# Editing a nanobody against a Nitrosotalea Roadblock/LAMTOR2 domain protein

Target: MNLEKICDEIMKSDGEITLVAVSYRADYSFKEREGIKSLQTKEEIEKSLADASLRWVTRRSHRTLGEPLYAMAKYEKAKRITAPLGRYGIILCAVLPNSDAEKIATKIIKLAKKYSDS

Starting nanobody: QVQLVESGGGSVQAGGSLRLSCAASGYTFENHAMAWFRQAPGKGDERVAVIVIAYEFVNYADSVKGRFTISQDNAKNTVYLQMNSLKPEDTALYYCASISADENGGFYYNWGQGTQVTVSS

The two are predicted to dock like this:
Amino acid sequence: MNLEKICDEIMKSDGEITLVAVSYRADYSFKEREGIKSLQTKEEIEKSLADASLRWVTRRSHRTLGEPLYAMAKYEKAKRITAPLGRYGIILCAVLPNSDAEKIATKIIKLAKKYSDS
Amino acid sequence: QVQLVESGGGSVQAGGSLRLSCAASGYTFENHAMAWFRQAPGKGDERVAVIVIAYEFVNYADSVKGRFTISQDNAKNTVYLQMNSLKPEDTALYYCASISADENGGFYYNWGQGTQVTVSS
């Protein structure tokens, strides 16, 4: 799975995306939008991927609600979108604080299906 | 109750290797992350390695990348820390943690008692 290509495609899908981070098994990649000051270091992004993966384990265990599609957290400076990437992967995006996160999440989920291994 | 039992600590010469084990009981192993932390004299705690079991995602502190490897044996509910090319600065109490999350983003930790690693020059 080409994680750099996935990051590039997600970043291009919406101009309000400021960070894309993607993991699949032990591998990860991330991309930041040029011209916007980074809010996280590389080490913080890596920790965020681990944390997001662990939270997704819990979301997948609640079968009465069906499959989890995306999660969103709103911060003062950004919205964070999390979505699955196949069986072993996570997509984590930061978007501008006034973005339509559901619209952007829908684009991310469609792109992720192109790379799903199930 | 979650219980964690570390083993594999000891003394070794610089350049040597050790393998730590952390056996977990009392929960569903696949629903957790497992981590190794270390505490050296006069320093704060450092998270050395973490593995998110269901995702097989791993992350390492920069100080150990390329030298340490975390791995899992799900049949034994055990994680390992293979430590190669050990240096005197790796001397610390190493302890494992199991980490779970709730749906709202809270993290819950369970800690082992630790195993001492001493690396002599």

The site is largely helical, with the target's A50, L54 and V57 lying among charged residues such as E46, D51 and R55. Neighboring strands and loops add R25, A26, Y88 and I90. The nanobody binds mainly through CDR2 and CDR3, and numbering is sequential along each chain.

Every structure and outcome here is computed, not measured in a lab. Each mutant is built on the best design so far, the incumbent, and compared with it.

## 1. V58T

With V58T in CDR2, predicted affinity rises. Both side chains only graze the target's A26, but the binder's nearby E56 gains a backbone hydrogen bond to A26 and packs against the target's R25. Threonine may help by settling the loop. This mutant becomes the incumbent.

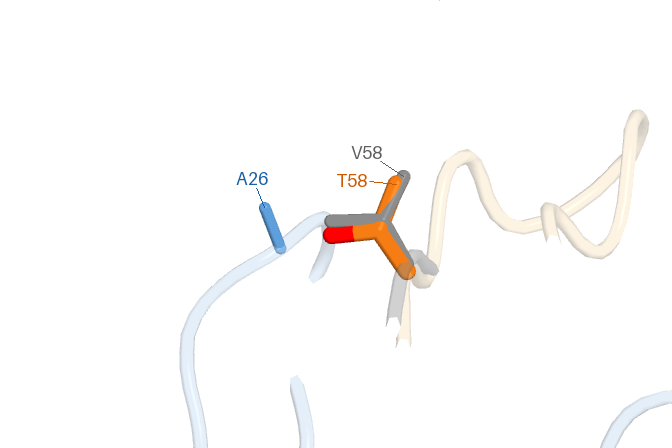
V58T beside the target's A26, with the old side chain gray, the new one orange and the target blue. The close-ups each come from a single predicted structure, whose polar contacts are dashed; the text goes by what most predictions agree on, which may be fewer bonds.

## 2. Y55T/A101P

Predicted binding deteriorates sharply after Y55T/A101P. In CDR2, tyrosine spanned the target's S53, W56, V57, R60 and Y88 through I90, while threonine reaches only S53 and Y88. In CDR3, proline has no amide hydrogen to donate, and the backbone hydrogen bond to the target's T58 disappears. Either loss could matter.

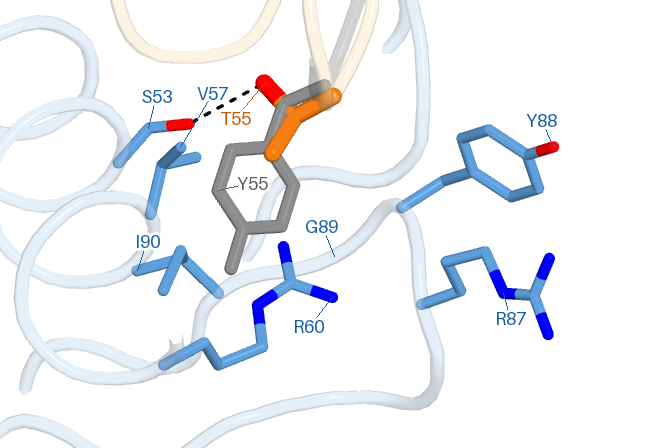
Y55T among the target's S53, V57, R60 and Y88.

## 3. N31D/Y55F

The N31D/Y55F mutant is predicted to bind more strongly. Phenylalanine keeps tyrosine's packing and rests against the target's R60 instead of hydrogen bonding to it, suggesting the hydroxyl is dispensable. In CDR1, D31 loosens its contact with the target's V57, while the binder's N104 gains a hydrogen bond to the target's R59. The edits share the credit, and both carry forward.

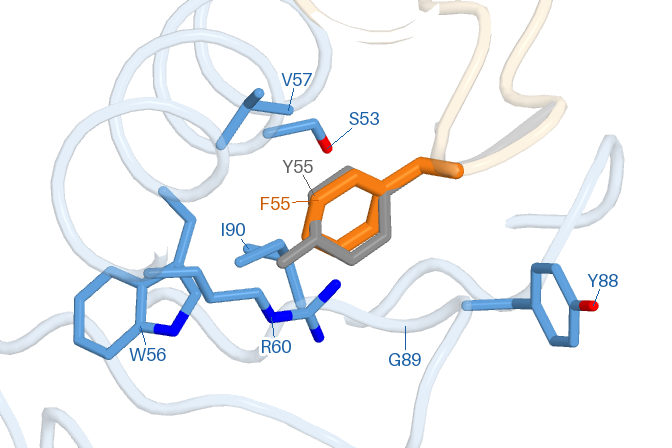
Y55F with the target's W56, V57, R60, Y88 and I90.

## 4. D102Y/N104S

D102Y/N104S in CDR3 lowers predicted affinity. Aspartate only brushed the target's R55 and T58, while asparagine hydrogen bonded to its R59. Neither replacement makes steady contact, and the binder's E103 also lets go of R59. Removing a negative charge near arginines may contribute.

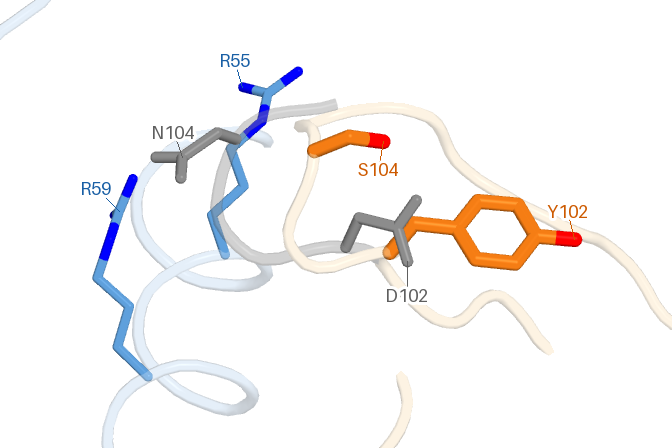
D102Y/N104S near the target's R55 and R59.

## 5. F57V/T58V

Modelled binding weakens after F57V/T58V. The binder's F57 covered the target's S23, L49 and A50, but the smaller valine reaches only A50. Binder V58 packs on the target's A26 and gains a backbone hydrogen bond to its Y28. That apparently cannot offset losing the ring and undoing the earlier threonine edit.

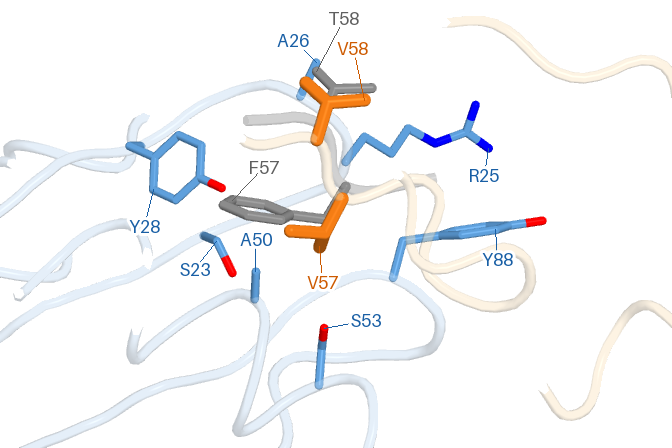
F57V/T58V with the target's S23, A26, Y28 and A50.

## 6. A54M/E103A

The A54M/E103A mutant is a much weaker binder in the prediction. Methionine in CDR2 packs on the target's V57, which alanine only skimmed. In CDR3, alanine gives up glutamate's contacts with the target's T58 and R59, and the neighboring N104 loses its hydrogen bond. The cost could come from either edit.

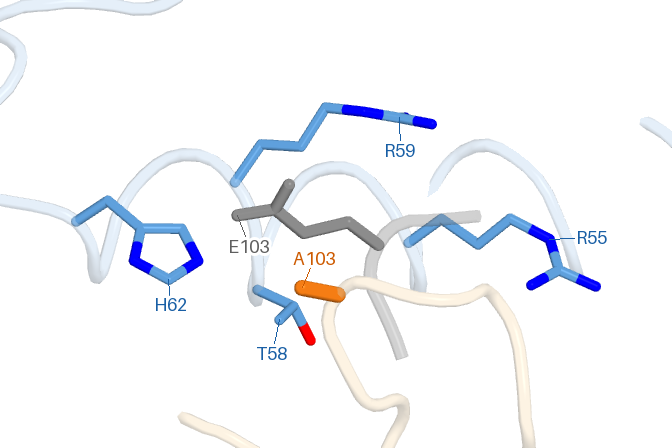
E103A near the target's T58, R59 and H62.

## 7. F55Y/T58I

With F55Y/T58I, computed affinity falls. Tyrosine keeps most of the ring's contacts but no longer packs on the target's R60. Isoleucine, like threonine, hardly reaches the target's A26. The contacts change little, though the result fits a preference for a plain ring at binder position 55, a polar residue at 58, or both.

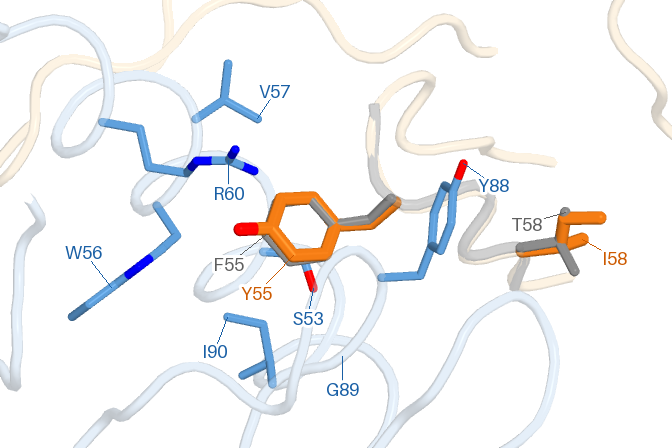
F55Y/T58I with the target's W56, R60 and Y88.

## 8. E56G/E103P

Predicted binding drops steeply after E56G/E103P. The binder's E56 formed a salt bridge with the target's R25, packed on its Y88 and hydrogen bonded to its A26 backbone. Glycine keeps only faint contact. Proline at 103 meanwhile loses the target's R59. Both loops shed an acidic residue beside an arginine, so their effects cannot be separated.

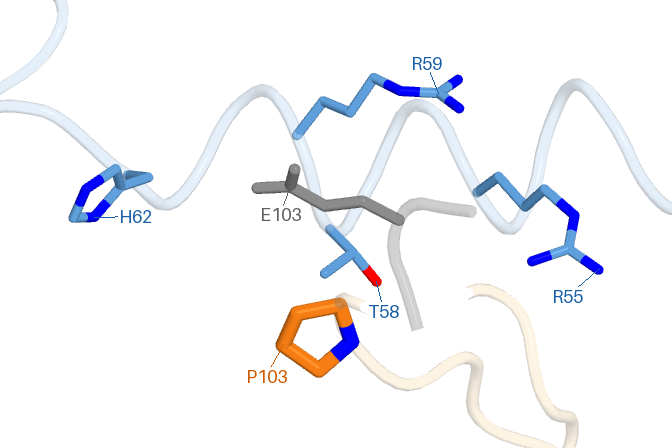
E103P near the target's T58 and R59.

## 9. N59G

The N59G mutant is predicted to bind about as well as the incumbent. This CDR2 asparagine's hydrogen bond to the target's E46 goes, but the binder's Y60 makes a backbone hydrogen bond to E46 and its F57 packs there too. The neighbors seem to compensate. The incumbent stays.

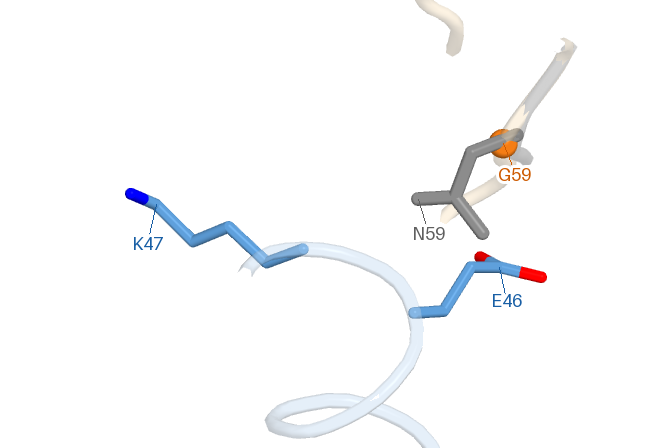
N59G beside the target's E46 and K47.

## 10. F107N

F107N in CDR3 reduces predicted affinity. Phenylalanine lay against the target's D51, L54 and R55, whereas asparagine finds no steady partner. The binder's G105 also loses its backbone hydrogen bond to R55. The ring probably both covers the helix and positions the loop.

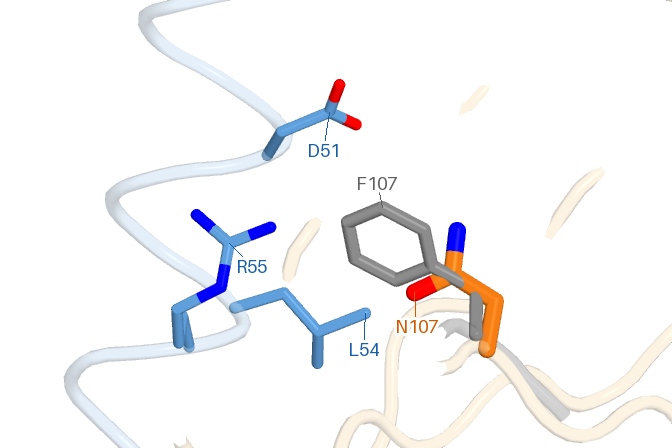
F107N facing the target's D51, L54 and R55.

## 11. V52M/E56L

Modelled binding is far poorer after V52M/E56L in CDR2. Valine sat against the target's A50, S53 and L54, and glutamate paired with its R25. Methionine may crowd the helix and leucine cannot form a salt bridge, but the mutant's pose is too uncertain to confirm either explanation.

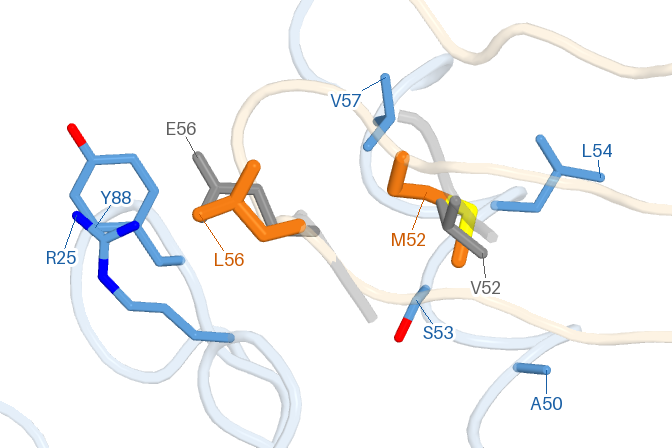
V52M/E56L with the target's R25, A50, S53 and L54.

## 12. F55Y/T58V

The F55Y/T58V mutant is expected to bind more weakly. Tyrosine drops the contact with the target's W56, and valine stays at the fringe of its A26. These reversions leave N31D as the only change from the start, so aspartate alone does not reproduce the incumbent's gains.

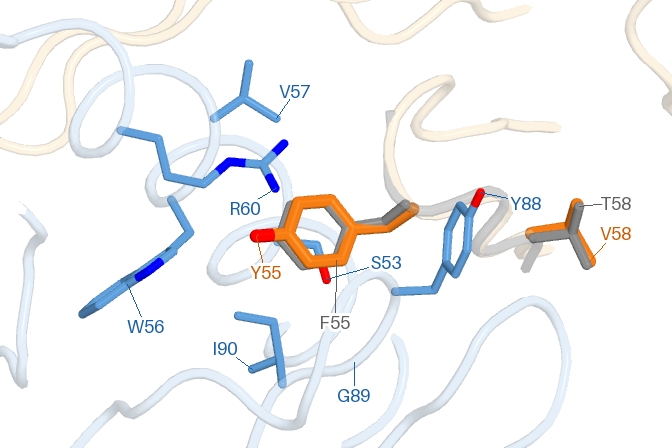
F55Y/T58V with the target's W56, V57, R60 and Y88.

## 13. A33L/F55T

With A33L/F55T, predicted affinity plunges. Leucine in CDR1 packs on the target's L54 as alanine did, but the binder's V52 loses that contact, possibly through crowding. Threonine hydrogen bonds to the target's S53 and touches Y88, abandoning the rest of the ring's footprint.

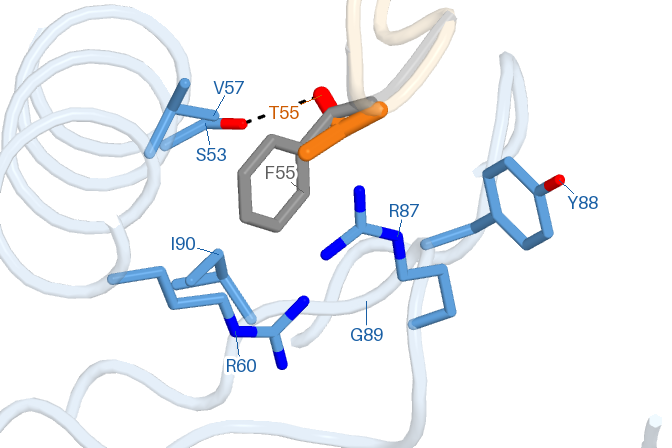
F55T among the target's S53, V57, Y88 and I90.

## 14. F55V

Computed binding deteriorates after F55V. Of the broad patch under the ring, valine retains only the target's Y88, and the binder's E56 slips off that residue. This lone edit suggests that being hydrophobic is not enough here: the side chain needs an aromatic ring's reach.

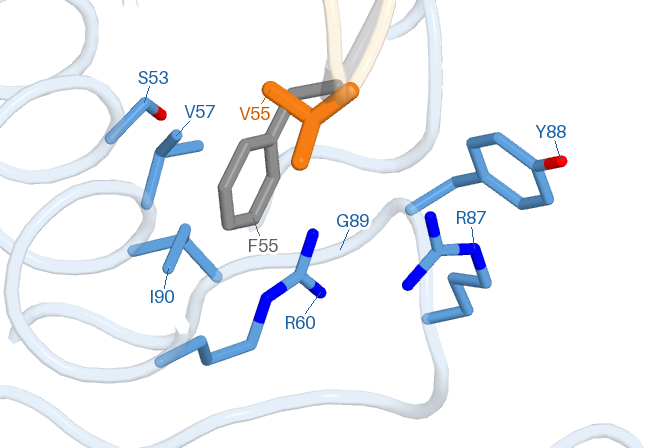
F55V among the target's V57, R60, Y88 and I90.

## 15. S100Y/G106R

The S100Y/G106R mutant is a stronger predicted binder. Both edits lie in CDR3. Serine grazed the target's L54, tyrosine grazes its T58, and neither glycine nor arginine makes steady contact. The contacts do not explain the gain. The binder's E103 even loses the target's T58 and R59, so those interactions appear dispensable. Both edits join the incumbent.

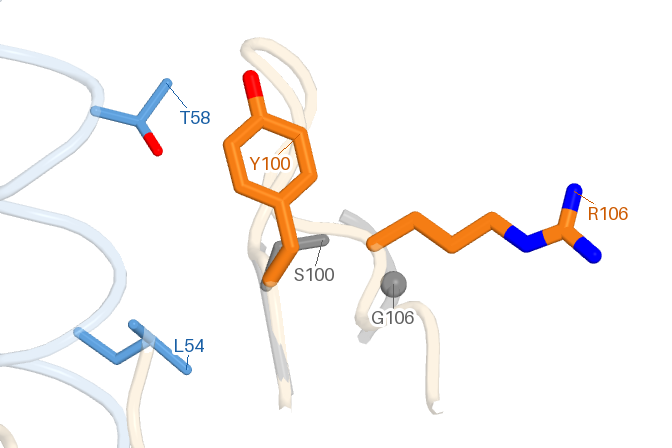
S100Y/G106R with the target's L54 and T58.

## 16. F57L/N59W

F57L/N59W leaves predicted affinity about level. Leucine keeps the target's A50 and trades S23 and L49 for Y28. Tryptophan replaces the hydrogen bond to the target's E46 with one to its E43 backbone, packing on E43, E46 and K47. The binder's R47 also approaches the like-charged K47. Gains and losses may cancel, and the incumbent stays.

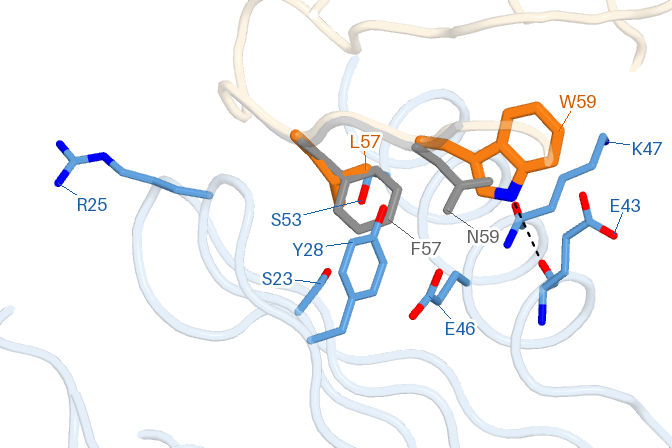
F57L/N59W with the target's Y28, E43, E46 and K47.

## 17. F107L

Predicted binding declines after F107L. Leucine only brushes the target's L54, giving up the ring's packing on D51 and R55, and the binder's G105 again loses its hydrogen bond to R55. Since asparagine also fell short, the broad, flat shape probably matters more than greasiness alone.

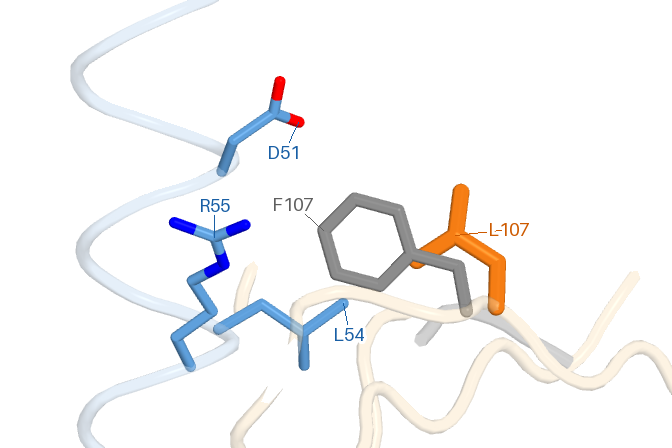
F107L facing the target's D51, L54 and R55.

## What this target wants

The best design is mutant 15, carrying N31D/Y55F/V58T/S100Y/G106R. It has a confidently modelled interface and is predicted to bind far better than the start.

Final nanobody: QVQLVESGGGSVQAGGSLRLSCAASGYTFEDHAMAWFRQAPGKGDERVAVIVIAFEFTNYADSVKGRFTISQDNAKNTVYLQMNSLKPEDTALYYCASIYADENGRFYYNWGQGTQVTVSS

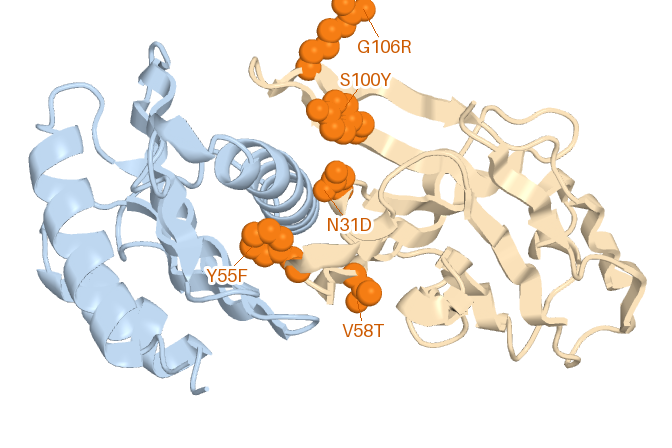
The final complex, with the target pale blue, the binder pale orange and the changed side chains as orange spheres.

The predictions most clearly favor two aromatic anchors on the binder: F55 across the patch from the target's S53 to I90, and F107 against its D51, L54 and R55. Smaller side chains at either position fare worse.

They also favor threonine at binder position 58. On evidence from paired edits, they favor compact A33 and V52 against the target's L54, an acidic E56 facing its R25, and a large hydrophobic residue at binder position 57. Binder position 59 is tolerant, while Y100 and R106 help as a pair for unclear reasons.

Avoid shrinking the anchors, and be wary of adding bulk beside the target's L54, removing the binder's acidic residues near arginines, or placing proline at CDR3 positions 101 and 103.